# A minibinder at the surface of a Kribbella sensory transduction regulator

The target is a sensory transduction regulator from Kribbella, possibly a single domain of it. Its binding site spans helices, strands and loops, mixing many acidic side chains with aromatic and aliphatic ones.

Target sequence: MDKEWGPDPDASEWLPLDITGEALASEEMDRIRALLEPLTAYDGGMLWDSESTTLTVQMTTEDALQQARLLLLVTSPTWLRVLFVQVQYSAEELQELSSRLLEHQTTWTGTTGISGGVDHYTNRLVMLVDRNDPQADILIQAINNLNDPRITLDVYS

Starting sequence of the 65-residue minibinder: MSWFYAELEDGFEVRVPTFLSGRVELKNGAILDVERLSPRVAKARVAYIDRRGRPRRRKAILRLQ

Predicted complex (target, then binder):
């Protein structure tokens, strides 16, 4: 399976679904992400709250937050509320960690069964284990043995 | 735990916890790039192996299950 998100290799478009305000929010987030591209190395991922039309910009350094603030103040529409929050880890770092550990999980666990991904709200890589998986205890122990502060274990049923 | 869900055009199912965004690896082997749009809706690019063993990439709208 191709594990990279390169340029779209097929002709698929977004499904022609009637997504109400979500399409407009998606377009605005894409525009803002493009404006913040020079800050990608510091970017912790954006949070979107549709009820308050609030975008939260997360950066790992105060300097990056200030630069993001200046970029968005000039170009932001008046209906968009923007908040700026410092976080500990960049999304890029957490995604690299996820790719190294989850895509090669048999190497360090001896088995399979972990799912997960980056949770921008907690600024952590979340690893999910199904409590009913026959391998659950092995997976939980392996995850705990990593002792990595960037990782949160979530055991679900 | 709340889940975003979609059934793709070939019947492949995708389910992801609503708090995850960005790159997500699912237990069924699918790799997603998820963008949350609201508490009930996300969009995703999905890379997976279909039921016939063919690699696929699709765009999907995920909805609260």
């Amino acid at each position: 399976m191709d594990k990279e998100w390169g340029p779209d290799p097929d002709a698929s478009e977004w499904l022609p679904l009637d997504i109400t305000g979500e399409a407009l929010a998606s377009e605005e987030m894409d525009r803002i992400r493009a404006l913040l591209e020079p800050l990608t190395a510091y970017d912790g991922g954006m949070l979107w709250d549709s009820e308050s039309t609030t975008l939260t910009v997360q950066m790992t350094t105060e300097d990056a937050l200030q630069q993001a603030r200046l970029l968005l103040l000039v170009t932001s529409p008046t209906w968009l509320r923007v908040l700026f929050v410092q976080v500990q880890y960049s999304a890029e770092e957490l995604q690299e960690l996820s790719s190294r550990l989850l895509e090669h999980q048999t190497t360090w666990t001896g088995t399979t069964g972990i799912s997960g991904g980056v949770d921008h709200y907690t600024n952590r890589l979340v690893m999910l284990v199904d409590r009913n998986d026959p391998q659950a205890d092995i997976l939980i122990q392996a995850i705990n043995n990593l002792n990595d502060p960037r990782i949160t274990l979530d055991v679900y049923s | 735990m709340s889940w975003f869900y979609a059934e793709l055009e070939d019947g492949f199912e995708v389910r992801v916890p609503t708090f995850l965004s960005g790159r997500v690896e699912l237990k069924n082997g699918a790799i997603l790039d998820v963008e949350r749009l609201s508490p009930r809706v996300a969009k995703a690019r999905v890379a997976y192996i279909d039921r016939r063993g063919r690699p696929r990439r699709r765009k999907a709208i995920l909805r609260l299950q």

All structures and binding outcomes here are computed, and none has been measured. Each design mutates the binder, working from the best design so far.

## Around the target's Trp5 and Glu103

The first design has valine in place of Ile49, a strand residue with no lasting target contact. It is predicted to bind comparably to the starting design, which is retained. Val49 rests against the target's Trp5, apparently to little effect.

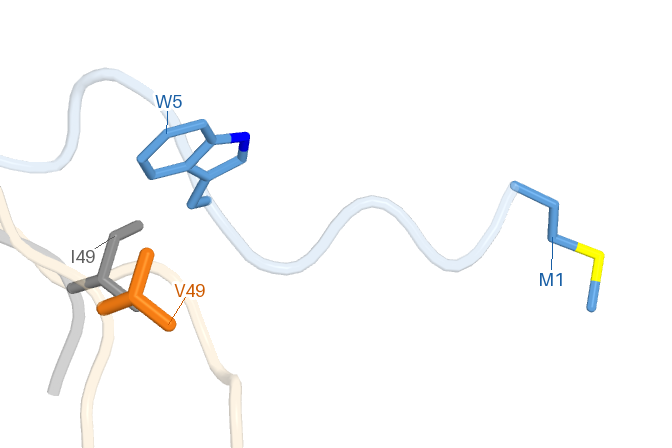
Valine (orange) in place of Ile49 (gray), with the target's Met1 and Trp5 (blue). The close-ups each come from a single predicted structure, whose polar contacts are dashed; only those that persist from model to model count as bonds in the text.

The next design has glutamate in place of Arg23, isoleucine in place of Asp33 and lysine in place of Ile61. Arg23 touches the target's Gln95 and forms a salt bridge with its Glu103, while Asp33 meets its Trp5 and Ile61 its Leu17. Modelled with the target, this variant seems a far weaker binder and is dropped. Its placement is too uncertain to assign contacts. Repulsion from the target's Glu103 is plausible, but no single mutation can be blamed.

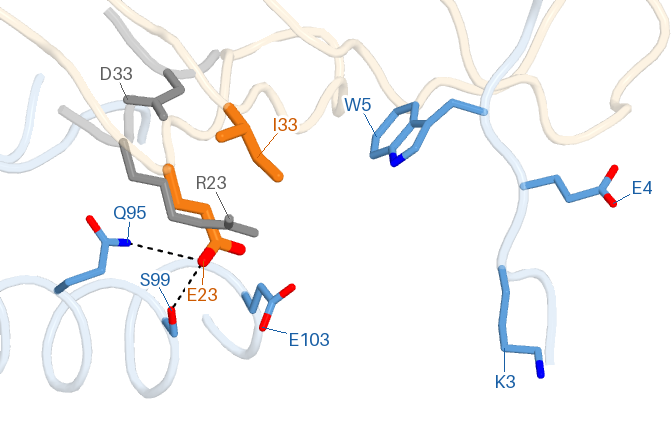
Glutamate in place of Arg23 and isoleucine in place of Asp33, with the target's Trp5, Gln95 and Glu103.

Isoleucine is tried in place of Glu25. This strand glutamate lies against the target's Leu102 and Glu103, hydrogen-bonding to the latter's backbone while close to its negative charge. The mutation appears highly beneficial to predicted binding and is carried forward. Ile25 keeps the packing and an existing backbone hydrogen bond to the target's Gly116. Relief of charge repulsion probably outweighs the loss of several polar contacts here and elsewhere.

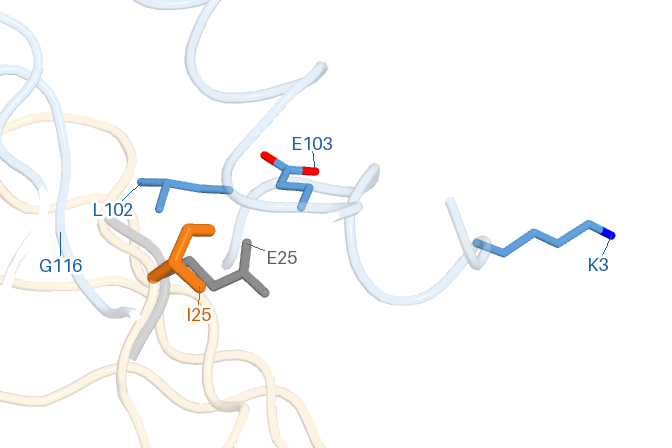
Isoleucine in place of Glu25, with the target's Leu102, Glu103 and Gly116.

## The target's Tyr156

Tyrosine goes in place of Trp3, which leans from the binder's first strand onto the target's Tyr156. This weakens computed binding and is not kept. Tyr3 finds no steady partner, perhaps because its smaller ring lacks the reach of an indole.

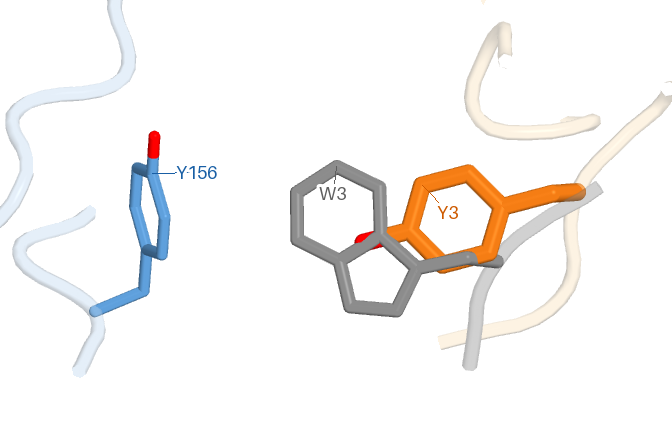
Tyrosine in place of Trp3, with the target's Tyr156.

Phenylalanine in place of Trp3 alters the same contact. This form is expected to grip less tightly, so tryptophan stays. Phe3 also loses hold of the target's Tyr156. Since single rings fall short with or without a hydroxyl, ring size is the likely issue.

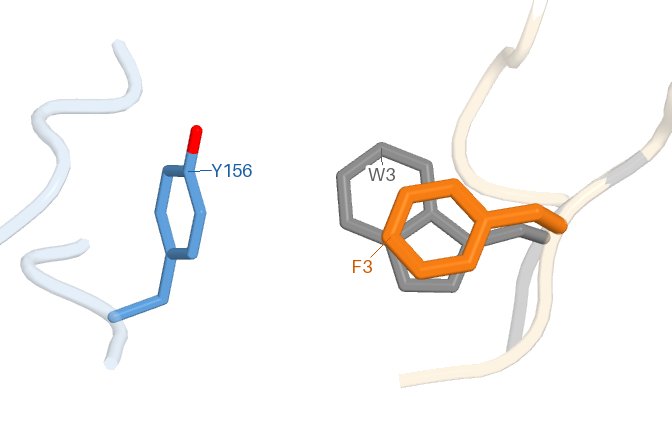
Phenylalanine in place of Trp3, with the target's Tyr156.

## Along the binder's strands

One design combines isoleucine in place of Pro17, asparagine in place of Ile25 and tyrosine in place of Ala47. Pro17 touches the target's Leu128, Ile25 its Leu102 and Glu103, and Ala47 its Trp5. Carrying these, the binder is predicted to attach far less firmly, and all three are discarded. Ile17 and Tyr47 keep the old partners, and Tyr47 adds the target's Lys3. Asn25 retains the backbone bond but no longer packs against the target's Glu103. Asparagine's poor fit to strands may contribute, though its effect is not isolated.

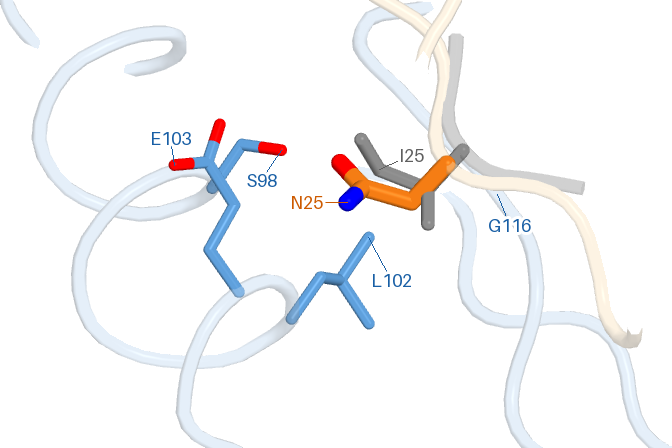
Asparagine in place of Ile25, with the target's Leu102, Glu103 and Gly116.

Another has valine in place of Pro55, glutamine in place of Lys59 and leucine in place of Ile61. Pro55 grazes the target's Glu4, Lys59 meets its Trp14, and Ile61 its Trp14 and Leu17. The modelled binder is comparable to the best design so far, which stands. Gln59 hydrogen-bonds to the target's Trp14 and touches its Pro9, while Val55 and Leu61 make no persistent contact. Gains and losses may cancel.

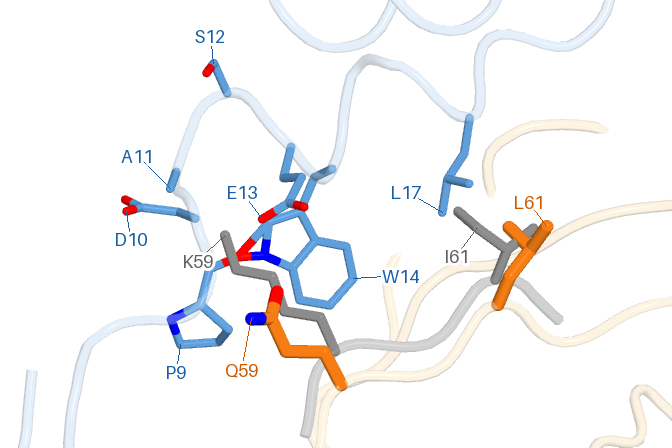
Glutamine in place of Lys59 and leucine in place of Ile61, with the target's Pro9, Trp14 and Leu17.

## The target's N-terminal loop and Glu51

Tyrosine is put in place of Arg57, which lies against the target's Pro7. In the modelled complex this variant seems a stronger binder, and it becomes the best design so far. Tyr57 settles on the target's Trp5 and Gly6, and the binder's Arg45 also gains contact with that tryptophan. Fuller burial of the indole may explain the gain.

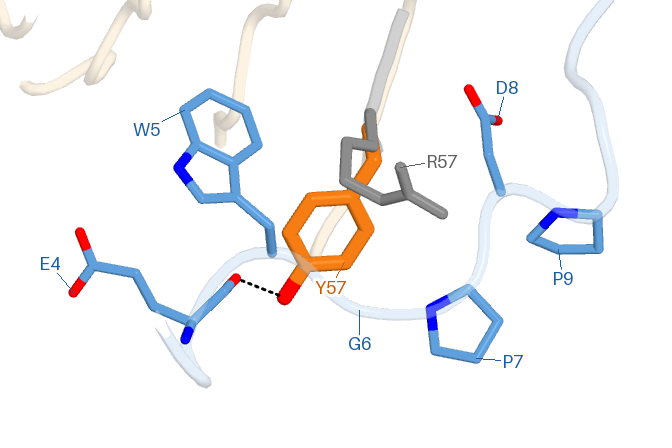
Tyrosine in place of Arg57, with the target's Trp5, Gly6 and Pro7.

Next come aspartate in place of Asn28, asparagine in place of Pro39 and arginine in place of Tyr57. Asn28 has no steady partner, Pro39 brushes the target's Ser50 and Glu51, and Tyr57 covers its Trp5 and Gly6. The combination appears beneficial to computed binding, and all three are carried forward.

Asp28 makes no stable contact, while Asn39 hydrogen-bonds to the target's Glu51. The restored Arg57 now forms a salt bridge with the target's Glu4, bonds to the backbone of its Trp5 and Pro7, and packs against its Trp5 and Pro9. Because arginine earlier trailed tyrosine, the gain probably depends on one or both binder loop mutations.

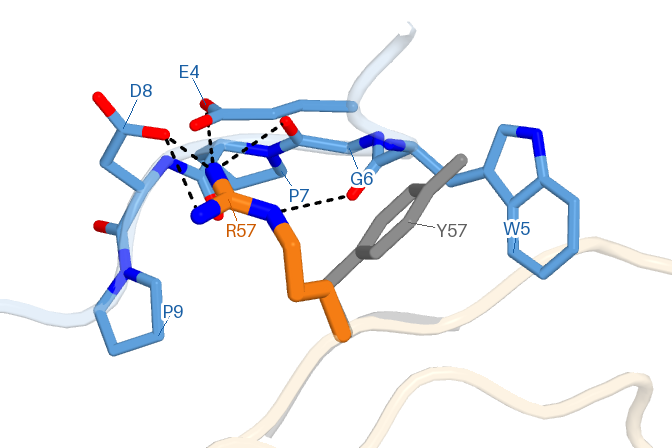
Arginine in place of Tyr57, with the target's Glu4, Trp5, Pro7 and Pro9.

## The surfaces around the target's Gly116 and Trp5

Alanine goes in place of Val24, a strand residue that only skims the target's Gly116. This greatly weakens predicted binding and is rejected. Ala24 lightly touches the target's Gly116 and Gly117, which hardly explains the drop. However, the binder's Phe19, Leu20 and Arg23 all lose some packing, suggesting that valine holds this segment in shape.

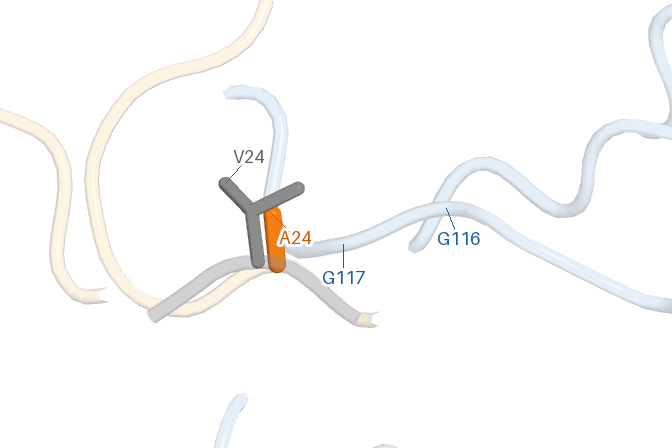
Alanine in place of Val24, with the target's Gly116 and Gly117.

Asparagine in place of Arg57 changes the residue bonded to the target's Glu4 and nearby backbone. This form is computed to grip about as tightly and is not adopted. Asn57 rests on the target's Trp5 and Asp8. The binder's Gly29, Ile31 and Ala47 pick up the target's Lys3, possibly compensating for the lost bonds.

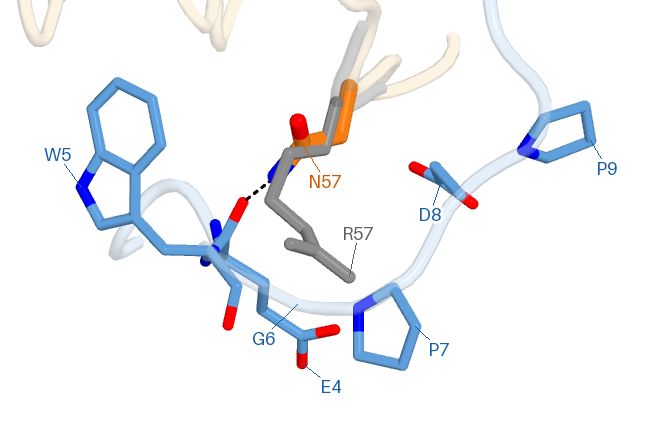
Asparagine in place of Arg57, with the target's Glu4, Trp5 and Asp8.

Threonine is tried in place of Ile25, which sits against the target's Leu102 and Glu103. Carrying it, the binder is expected to attach with similar firmness, and isoleucine stays. Thr25 keeps the contact with the target's Leu102 and the backbone bond to its Gly116. An uncharged, beta-branched side chain seems sufficient.

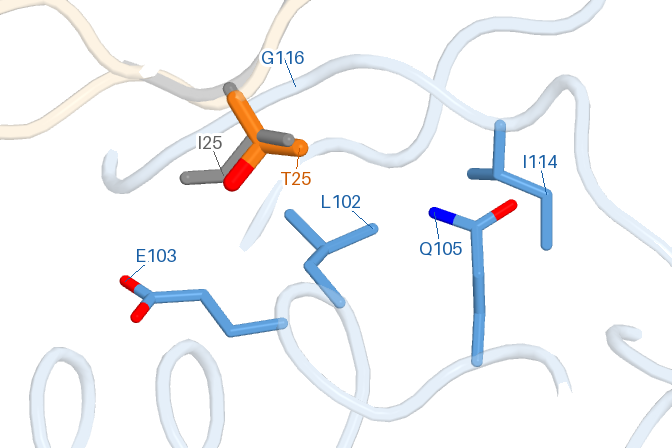
Threonine in place of Ile25, with the target's Leu102, Glu103 and Gly116.

Another design has alanine in place of Leu20, a loop residue lying across the target's Gly116, Gly117 and Asp119. It is a weaker predicted binder than the best design so far and is set aside. Ala20 holds no steady contact, and the binder's Asn39 loses its bond to the target's Glu51. Glycines leave an open surface that a methyl group is probably too short to cover.

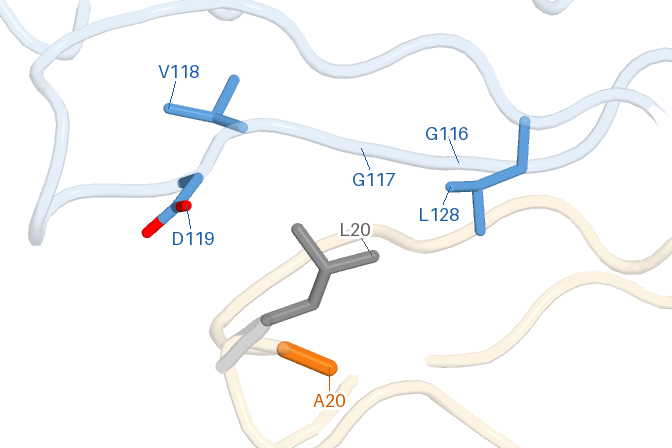
Alanine in place of Leu20, with the target's Gly116, Gly117 and Asp119.

Leucine goes in place of Ile49, which still lacks a regular target partner. Modelled in the complex, the variant seems much the same as a binder and is not kept. Leu49 also makes no lasting contact, consistent with a peripheral position.

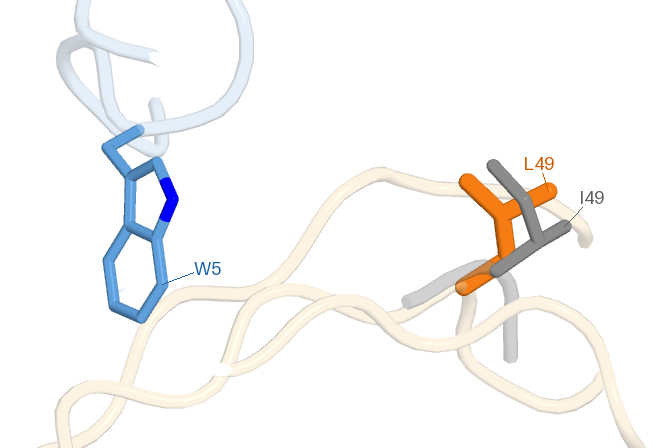
Leucine in place of Ile49, with the target's Trp5.

Glutamine in place of Arg57 again changes the partner of the target's Glu4, Trp5, Pro7 and Pro9. It appears largely inconsequential for predicted binding, and arginine remains. Gln57 merely brushes the target's Trp5, Gly6 and Asp8. Arginine's bonds may bring little net benefit, as is common where water competes for polar groups.

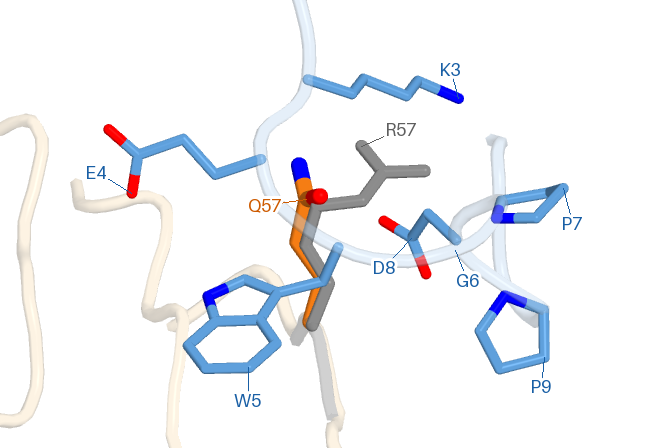
Glutamine in place of Arg57, with the target's Trp5, Gly6 and Asp8.

A further design has arginine in place of Phe19, glutamate in place of Ile25 and lysine in place of Ile49. Phe19 touches the target's Asp119, Tyr121 and Val126, Ile25 touches its Leu102 and Glu103, and Ile49 has no steady partner. Together these greatly weaken computed binding, and none is kept. Arg19 forms salt bridges with the target's Asp119 and Asp154 but leaves its Tyr121, while Lys49 finds no partner. Glu25 again brings negative charge beside the target's Glu103, a likely contributor given the earlier single mutation at this position.

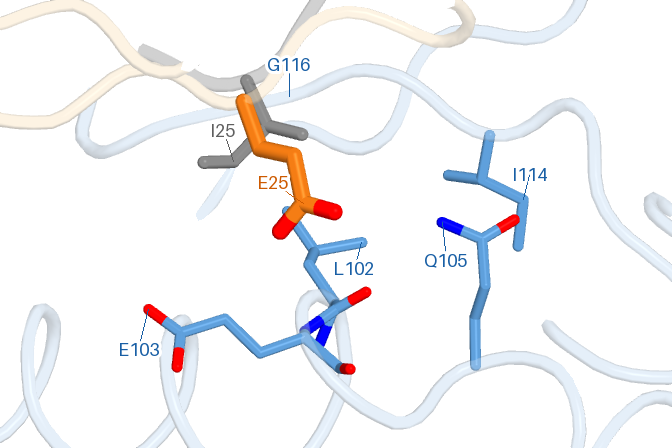
Glutamate in place of Ile25, with the target's Leu102, Glu103 and Gly116.

## The whole interface

The best design overall has isoleucine in place of Glu25, aspartate in place of Asn28 and asparagine in place of Pro39. It is predicted to bind far better than the start, with a confidently modelled interface.

Final sequence: MSWFYAELEDGFEVRVPTFLSGRVILKDGAILDVERLSNRVAKARVAYIDRRGRPRRRKAILRLQ

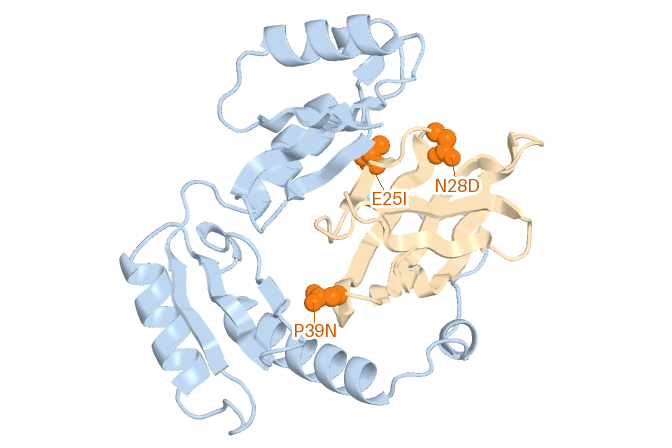
The final complex, with the target pale blue, the binder pale orange and side chains that differ from the start as orange spheres.

The predictions favor an uncharged, beta-branched residue at binder position 25, packed against the target's Leu102 and paired through the backbone with its Gly116. They also favor tryptophan at binder position 3 against the target's Tyr156, leucine at 20 over the target's paired glycines, and valine at 24, probably as structural support. The binder's Asp28 and Asn39 are supported only as a pair, and the case for keeping its Phe19 and Arg23 rests on combined mutations. Binder position 49 accepts similar aliphatic residues, and 57 accepts several kinds of side chain.

The changes to avoid, by these predictions, are smaller side chains at binder positions 3, 20 and 24, and negative charge beside the target's Glu103.